# Computed replacements at a nanobody interface with LYR motif-containing protein 2

The target is LYR motif-containing protein 2 from Pyroglyphidae, the family of house dust mites; the chain used may be one domain of it. The binder is a nanobody, a single antibody domain of 118 residues. Every structure and every outcome below is a prediction model's reading of the interface, and none has been measured in a laboratory. Residues are numbered sequentially along each chain shown, not by an antibody scheme.

Target sequence: MSRRRLQDNTLSLFHFIRRQRTLSLYRQFFRLIQKIDNKQQRMEIRNWIREEFYNMKHITDKELIDMNLTRGNNALKELENFLRQSHAFKD

Starting design: QVQLVESGGGLVQAGGSLRLSCVVSGSVSNVFMMGWYRQAPGKQRELVAAITSGGSTLYVDSVKGRFTISKDNAKKTVYLQMNSLKPEDTADYFCNLKRPGGFFESVWGQGTQVTVSS

Folding the sequences together gives this model.
Amino acid sequence: MSRRRLQDNTLSLFHFIRRQRTLSLYRQFFRLIQKIDNKQQRMEIRNWIREEFYNMKHITDKELIDMNLTRGNNALKELENFLRQSHAFKD
Amino acid sequence: QVQLVESGGGLVQAGGSLRLSCVVSGSVSNVFMMGWYRQAPGKQRELVAAITSGGSTLYVDSVKGRFTISKDNAKKTVYLQMNSLKPEDTADYFCNLKRPGGFFESVWGQGTQVTVSS
């Protein structure tokens, strides 16, 4: 395998791993949103999350992808804490 | 290009009321959610109340029944009506805005101080 082909496979692996991390984060948000009792709140927060991930998937810069994954993980924790403190979840 | 300017803070006795305002300036076409956060000395900033673009509201338990978040889209303004204030509500209050394309980033205001004396 040539040096260029090995480098191409390494870049492809990095993008694959980041795609999987993005999908995992998206699923975590969706699981959290499904716990919300109020239908209007659930729908509006779901739409926000879908738009954020739609916009994120068009980013190709590696550093920006990693930064947005970190921001997304922090946003997930903040949203969960707020929903718990506001008793927004189903019993 | 989007800026948030809070106003309405001040010194008030326990049991009193204040109304905070947050004016959105600049070019913004769509907003997912706006909220009020507060930060007391030595504590972490916490979300207090939020309002979605569709008008749905959420409150933390410590302010439910006392605080009301609302908005006026024509004035691009979000309000926090704070009634039955307690010394524990003493904090800097910050407005927050989430918009499409923010990549989980928020726009923050500068804050307005609320001090509740016993």

The starting design lies across a mostly helical surface of the target. In CDR3, the binder's Phe104 rests in a patch formed by the target's Phe29, Glu52, Phe53, Met56, Arg71, Gly72 and Ala75, while Phe103 reaches Asn55, Met56, Ile59 and Asn68. Both make backbone hydrogen bonds to Glu52, and the neighboring Glu105 forms a salt bridge with Arg71. In CDR1, Phe32 and Met33 lie against the target's Trp48. CDR2 and the adjoining framework cover Gln41, Glu44, Phe82 and the stretch from Gln85 to His87. Each mutant below is compared with the incumbent, the best design up to that point.

## 1. Y59P

The first mutant carries the replacement Y59P at the end of CDR2. In the starting design, the binder's Tyr59 makes only light contact with the target's Phe82 and Ser86.

The mutant is predicted to bind worse, so the starting design stays the incumbent. Pro59 gains a backbone hydrogen bond to Ser86, but the binder's Gly54 loses its backbone bond to Glu44, and Lys64 loses its bond to the backbone of Ser86. Proline's rigid ring may disturb the loop around it.

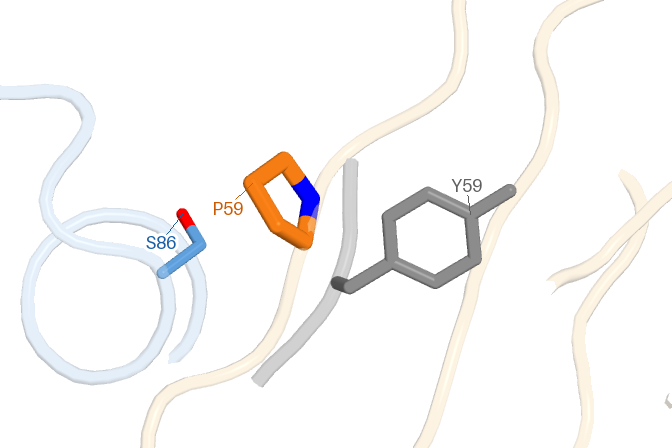
Close-up of Y59P with the target's Ser86; the old side chain is gray, the new one orange and the target blue. Only one of the repeated predictions is pictured each time, with dashes for its possible hydrogen bonds; the text follows the consensus of the predictions, so the two can differ.

## 2. M33E with G101K

Two replacements come together here: M33E in CDR1 and G101K in CDR3. Met33 of the binder sits against the target's Trp48, and Gly101 lightly touches Glu52 and Asn55.

This pair is predicted to destabilize the complex strongly, and the incumbent is unchanged. The model settles on no reliable placement, so there are no new contacts to interpret. A negative charge beside Trp48, in a region rich in glutamates, is a plausible source of trouble, but this mutant cannot separate the two replacements.

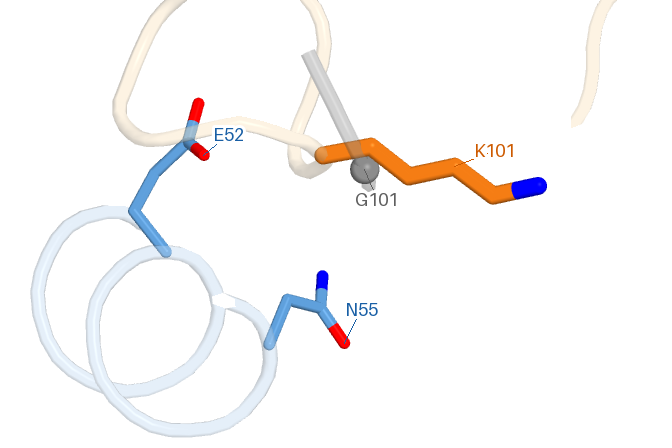
Close-up of G101K, with the mutant laid onto the earlier design's pose, beside the target's Glu52 and Asn55.

## 3. L58V

The replacement L58V trims a CDR2 side chain. The binder's Leu58 rests on the target's Gln41 and Phe82.

The complex is predicted to be less stable with valine, and the incumbent stands. Val58 still meets Phe82 and adds Gln85 and Ser86, but it leaves Gln41. Elsewhere, the binder's Tyr37 loses its hydrogen bond to Glu78, and Thr57 its backbone bond to Gln41. The smaller side chain probably fills this site less well.

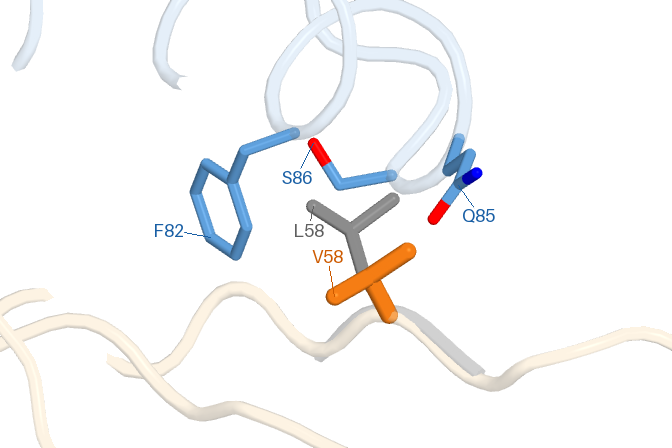
Close-up of L58V, with the old binder laid onto the new pose, beside the target's Phe82, Gln85 and Ser86.

## 4. L58S

At the same position, L58S exchanges the greasy side chain for a small polar one. The starting point is again Leu58 against the target's Gln41 and Phe82.

Serine, too, is predicted to make the nanobody bind worse, and nothing is carried forward. Ser58 makes only slight contact with Gln41 and Ser86, and its packing on Phe82 is gone. The binder's Phe103 picks up Phe29 and Arg71, apparently without making up the difference. Loss of size and greasy surface is the likely reason.

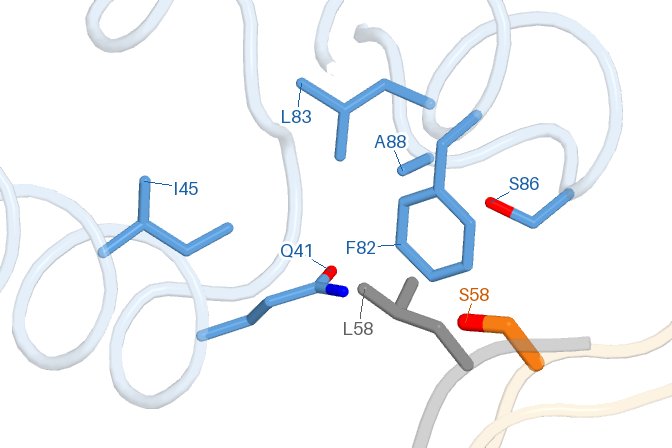
Close-up of L58S with the target's Gln41, Ile45, Phe82, Leu83, Ser86 and Ala88.

## 5. G101M

The replacement G101M puts a long side chain on a CDR3 glycine. In the incumbent, Gly101 lightly touches the target's Glu52 and Asn55.

The result is a predicted loss of binding, and the incumbent remains. Met101 forms a backbone hydrogen bond to Glu52, and the binder's Ser56 gains a bond to Glu44, while Gly54 loses its backbone bond to that same glutamate. These contacts do not clearly explain the outcome.

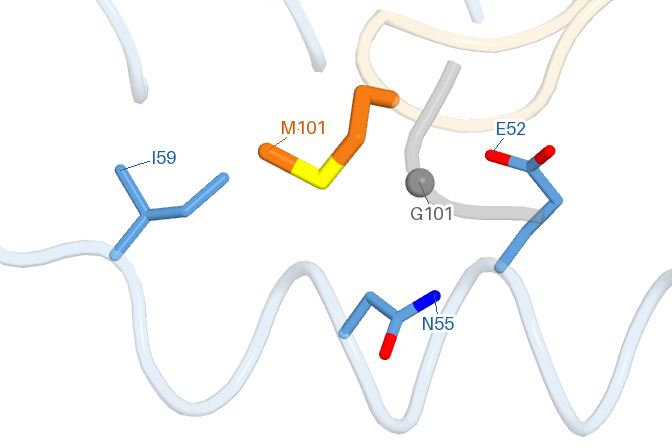
Close-up of G101M with the target's Glu52, Asn55 and Ile59.

## 6. G54L with G102S

This mutant joins G54L in CDR2 to G102S in CDR3. The binder's Gly54 offers a backbone hydrogen bond to the target's Glu44; Gly102 lightly touches Glu52.

Together they are predicted to stabilize the complex, and both are carried forward in a new incumbent. Leu54 keeps the backbone bond and adds packing on Gln40 and Glu44. Ser102 bonds to Glu52 through both its backbone and its side chain. Each replacement adds contact where glycine has no side chain to offer, but how much each contributes is unresolved.

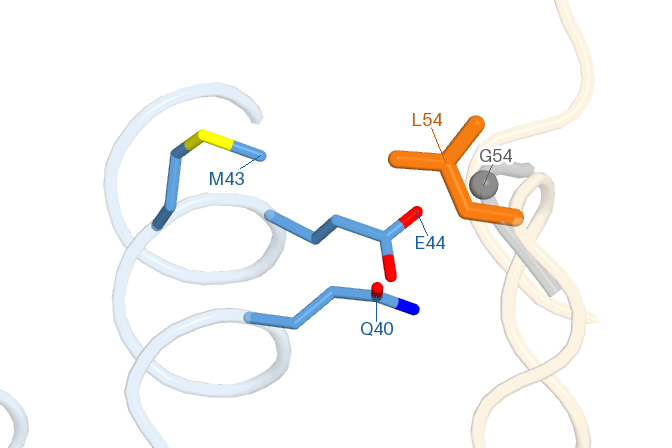
Close-up of G54L with the target's Gln40, Met43 and Glu44.

## 7. F104K

The replacement F104K falls at a heavily buried CDR3 position. Here the binder's Phe104 touches the target's Phe29, Trp48, Glu52, Phe53, Met56, Arg71, Gly72 and Ala75, with a backbone hydrogen bond to Glu52.

With lysine, the mutant is predicted to bind far worse, and the incumbent holds. Lys104 keeps no lasting contact with the target. The binder's Phe103 shifts onto Phe29, Glu52 and Phe53, but that does not rescue the prediction. A charged chain is probably a poor substitute for an aromatic ring in this largely greasy patch.

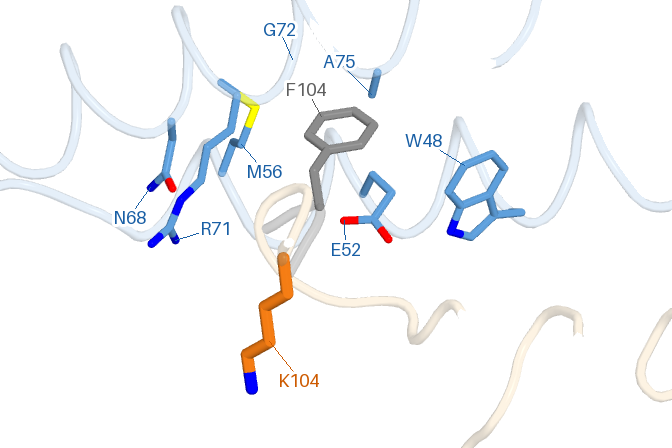
Close-up of F104K with the target's Trp48, Glu52, Met56, Asn68, Arg71, Gly72 and Ala75.

## 8. K98H

K98H changes a basic residue at the start of CDR3. The binder's Lys98 lies along the target's Trp48.

Histidine is predicted to destabilize the complex, leaving the incumbent in place. His98 still rests on Trp48, but the binder's Leu54 loses Gln40 and the Ser102 side chain loses its bond to Glu52. Histidine usually carries less positive charge than lysine, which may suit this glutamate-rich surface less well.

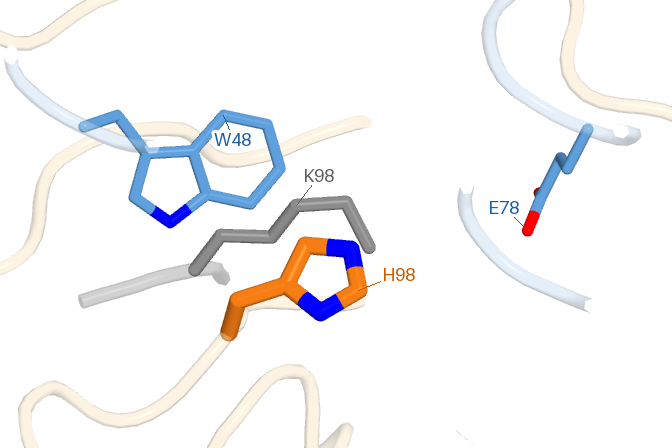
Close-up of K98H with the target's Trp48 and Glu78.

## 9. G101I

G101I returns to the CDR3 glycine. In the current incumbent, the binder's Gly101 makes a backbone hydrogen bond to the target's Glu52.

A large drop in binding is predicted, and the replacement is not kept. Ile101 only grazes Glu52, the backbone bond is lost, and so is the Ser102 side-chain bond to the same residue. A bulky side chain branched close to the backbone may restrict the loop in a way glycine does not.

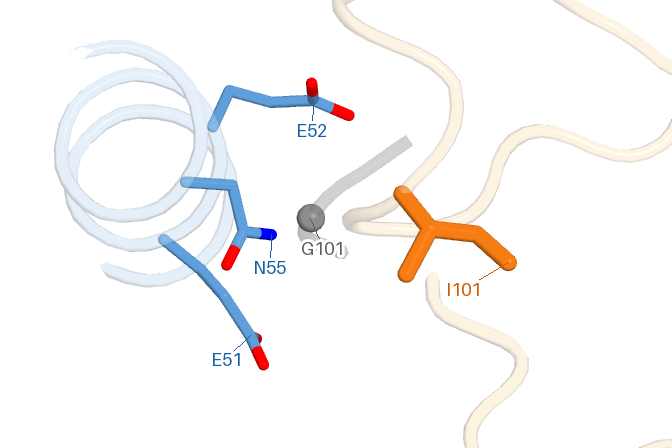
Close-up of G101I with the target's Glu51, Glu52 and Asn55.

## 10. L58Y

L58Y places a large aromatic residue in CDR2, where the binder's Leu58 sits on the target's Gln41 and Phe82.

The mutant is predicted to bind better and becomes the incumbent, now carrying G54L, G102S and L58Y. Tyr58 keeps both old contacts and extends to Ser86 and Ala88. The binder's Tyr37 loses its contacts with Glu78, so the gain is not free of cost. The broader ring probably covers more of the target, in line with the poorer predictions for valine and serine.

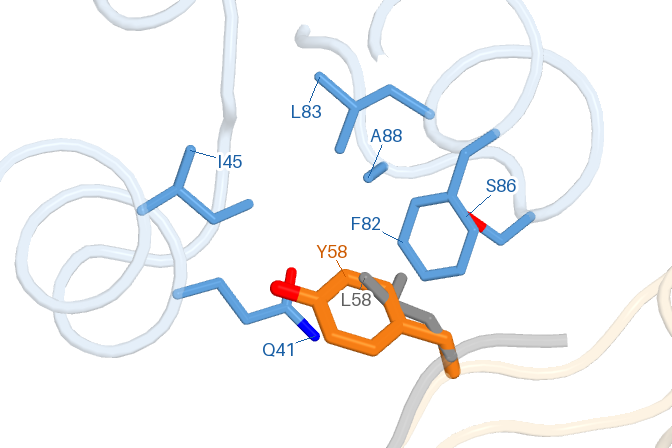
Close-up of L58Y with the target's Gln41, Ile45, Phe82, Leu83, Ser86 and Ala88.

## 11. Y59M

The replacement Y59M swaps the neighboring tyrosine for a flexible chain. The binder's Tyr59 has only slight contact with the target's Gln85 and Ser86.

Binding is predicted to be about the same, and the incumbent is retained. Met59 lightly touches Ser86, while the binder's Leu47 gains a backbone hydrogen bond to Gln85. With so little contact before or after, this side chain probably matters little.

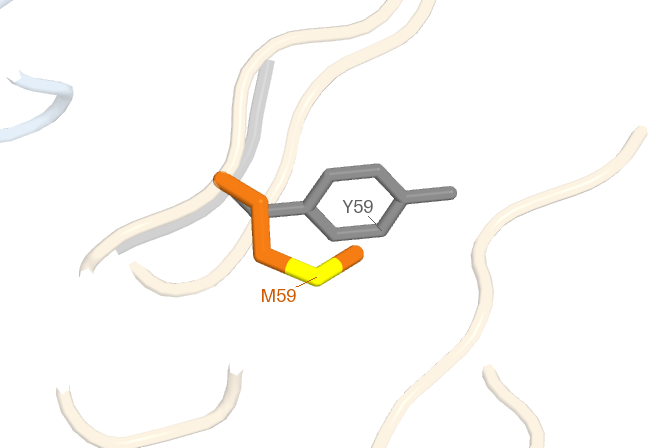
Close-up of Y59M, with no target residue close enough to be drawn.

## 12. Y58L with F104L

Y58L restores the earlier CDR2 leucine, while F104L shortens a CDR3 aromatic. The binder's Tyr58 covers the target's Gln41, Phe82, Ser86 and Ala88; Phe104 now lies against Trp48, Ala75, Glu78 and Leu79.

The double mutant is predicted to bind far worse, and neither replacement is kept. Leu58 drops Ser86 and Ala88. Leu104 keeps Trp48 and Ala75 and gains a backbone bond to Glu52, but leaves Glu78 and Leu79. Both changes remove an aromatic ring, a likely cost, though their shares cannot be separated.

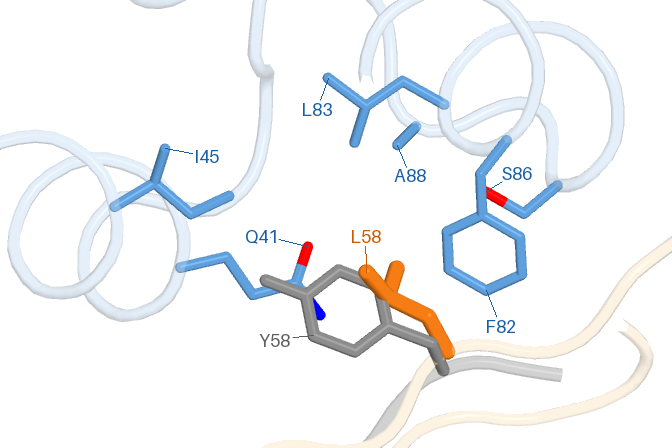
Close-up of Y58L with the target's Gln41, Ile45, Phe82, Leu83, Ser86 and Ala88.

## 13. M33L with F104Y

M33L in CDR1 is paired with F104Y in CDR3. The binder's Met33 rests on the target's Phe82, and Phe104 on Trp48, Ala75, Glu78 and Leu79.

This combination is predicted to destabilize the complex, so the incumbent stays. Leu33 still meets Phe82. Tyr104 loses Leu79 but gains hydrogen bonds to Glu78 and, through its backbone, Glu52. The contacts do not account for the poorer prediction, and neither replacement can be singled out.

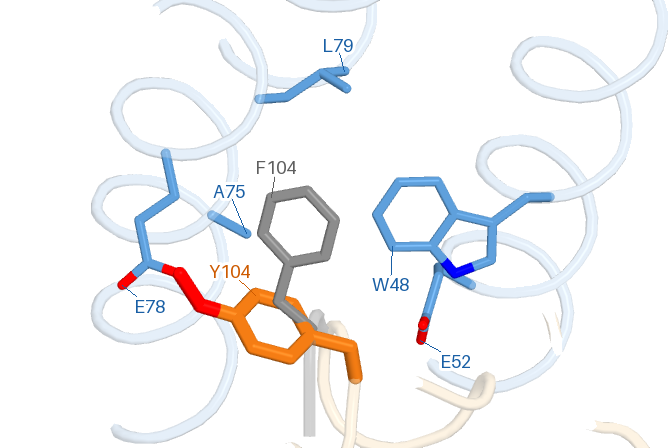
Close-up of F104Y with the target's Trp48, Glu52, Ala75, Glu78 and Leu79.

## 14. F32Y

F32Y adds a hydroxyl group to a CDR1 ring. The binder's Phe32 packs against the target's Glu44, Ile45 and Trp48.

The change is predicted to stabilize the complex, and F32Y joins the incumbent. Tyr32 keeps Trp48, reaches Glu51, and hydrogen-bonds to both Glu51 and Glu52. Its ring still suits Trp48, while the added polar group probably suits the two acids.

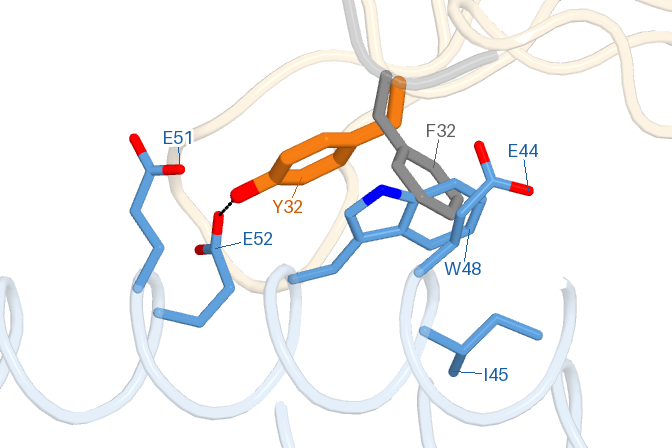
Close-up of F32Y with the target's Glu44, Ile45, Trp48, Glu51 and Glu52.

## 15. G101K

G101K now appears by itself. The binder's Gly101 holds a backbone hydrogen bond to the target's Glu52.

The mutant is predicted to bind about as well as the incumbent, which is kept. Lys101 retains that bond and packs against Asn55, while hydrogen bonds from the binder's Tyr32 to Glu51, Ser56 to Glu44 and Thr57 to Gln41 disappear. Gains and losses may roughly cancel. The result also hints that M33E caused much of the damage in the second mutant, although the surrounding design has since changed.

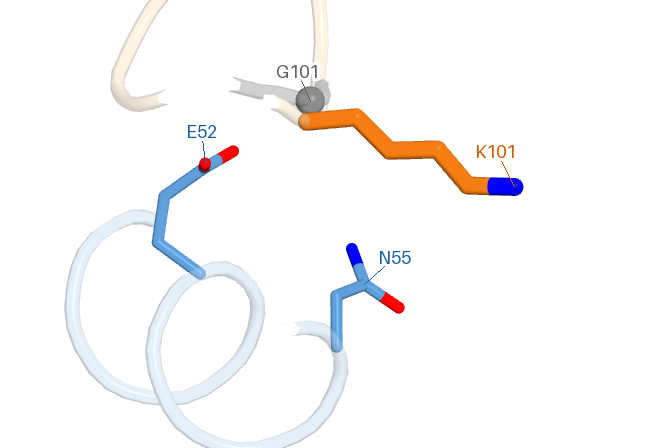
Close-up of G101K with the target's Glu52 and Asn55.

## 16. Y32E with R99K

Y32E in CDR1 accompanies R99K in CDR3. The binder's Tyr32 packs on the target's Trp48 and Glu51 and bonds to Glu51 and Glu52; Arg99 lightly touches Glu52.

The pair is predicted to bind far worse, and the incumbent is unchanged. Glu32 keeps only Trp48, and Lys99 makes slight contact with Trp48 and Glu52. Repulsion between Glu32 and the target's acids is a likely contributor, though R99K is not tested apart from it.

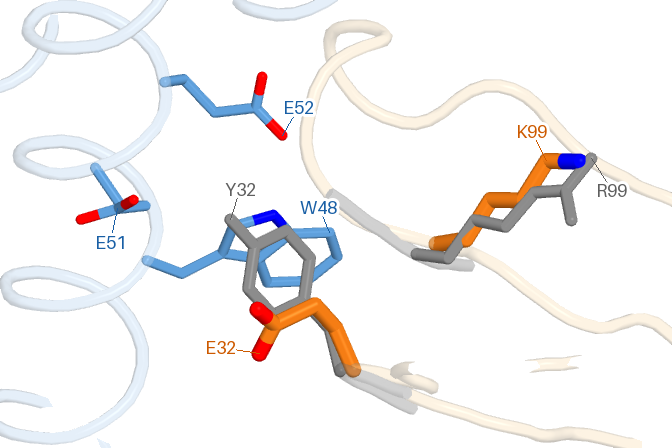
Close-up of Y32E and R99K with the target's Trp48, Glu51 and Glu52.

## 17. S56Y

S56Y enlarges a CDR2 side chain. The binder's Ser56 hydrogen-bonds to the target's Gln40 and Glu44.

Little change in binding is predicted, and serine is retained. Tyr56 packs on Gln40 and Gln41 instead, while the binder's Tyr32 loses its bond to Glu51 and Thr57 its backbone bond to Gln41. Added ring contact may offset the lost hydrogen bonds.

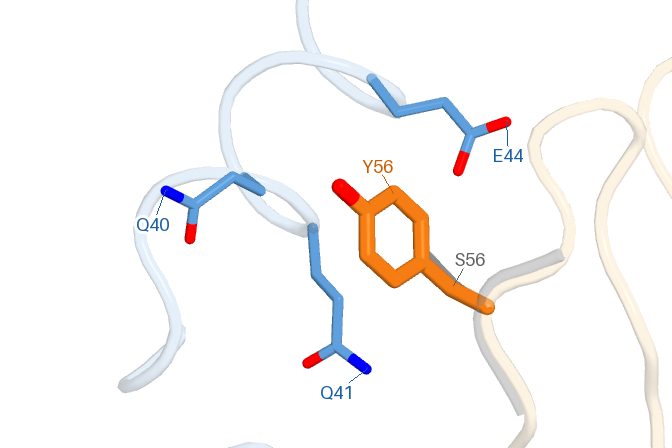
Close-up of S56Y with the target's Gln40, Gln41 and Glu44.

## 18. P100L with S102G

P100L and S102G both alter CDR3. The binder's Pro100 sits against the target's Glu51, and Ser102 against Arg71.

The complex is predicted to be much less stable, and neither replacement is adopted. Leu100 touches Glu51 and Glu52, while Gly102 has only faint contact with Glu52, Asn68 and Arg71. The binder's Tyr32 also loses its bond to Glu52. Removing the serine side chain may contribute, but the pair leaves the cause open.

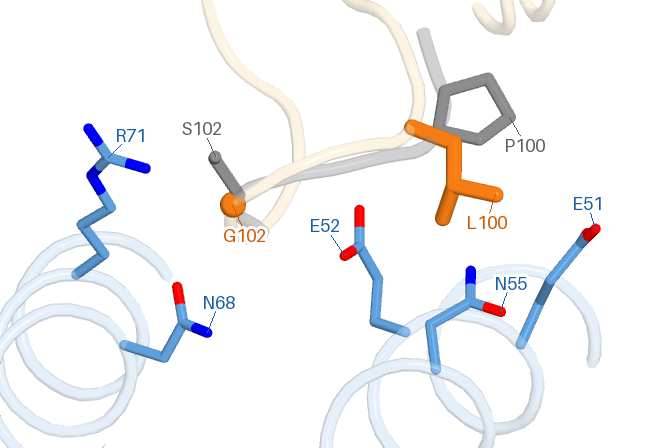
Close-up of P100L and S102G with the target's Glu51, Glu52, Asn55, Asn68 and Arg71.

## 19. P100G

P100G removes the proline ring alone. The binder's Pro100 again lies against the target's Glu51.

The mutant is predicted to bind about as well as the incumbent, which remains in place. Gly100 only lightly touches Glu52, while the binder's Asn30 gains a hydrogen bond to Glu51. The proline's own contact therefore seems dispensable.

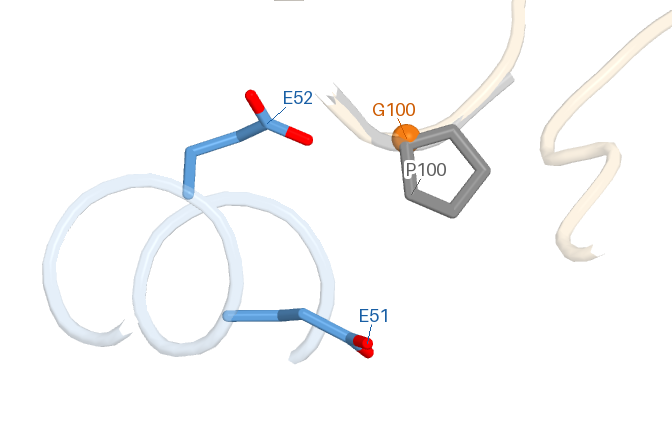
Close-up of P100G with the target's Glu51 and Glu52.

## The final design

The best design overall carries F32Y, G54L, L58Y and G102S, and is predicted to bind far better than the starting design.

Final design: QVQLVESGGGLVQAGGSLRLSCVVSGSVSNVYMMGWYRQAPGKQRELVAAITSLGSTYYVDSVKGRFTISKDNAKKTVYLQMNSLKPEDTADYFCNLKRPGSFFESVWGQGTQVTVSS

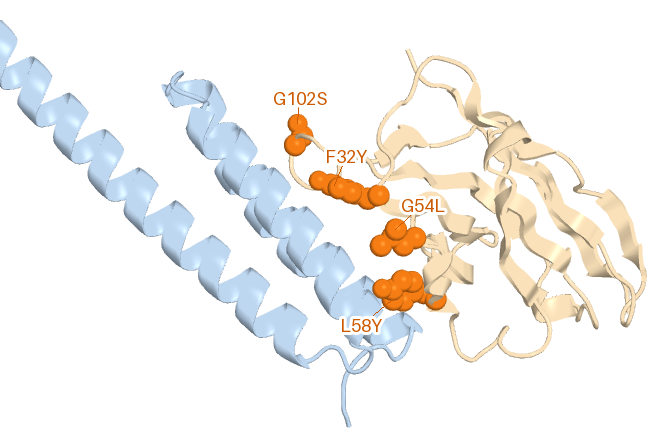
The whole final complex, with the target pale blue, the binder pale orange and the side chains that differ from the start shown as orange spheres.

## What this target wants from a binder

The predictions favor an aromatic anchor at binder position 104, facing a patch that includes the target's Phe29, Trp48 and Ala75. Lysine there is strongly disfavored; leucine and tyrosine also fare poorly, but only alongside other replacements. Phe103 covers much of the same region and was never replaced.

At position 58, a large aromatic side chain is favored over leucine, and valine and serine fall below leucine. At position 32, tyrosine is favored: its ring meets Trp48, and it can hydrogen-bond to Glu51 and Glu52. Acidic side chains near these glutamates look unwise, though both tests, at positions 32 and 33, included a second replacement. Lysine is favored over histidine at position 98.

Leucine at 54 and serine at 102 are favored as a pair, with their separate contributions unknown. Position 101 is best left as glycine: lysine is tolerated, methionine is worse and isoleucine much worse. Positions 56, 59 and 100 appear more forgiving, accepting tyrosine, methionine and glycine respectively, but proline at 59 is disfavored.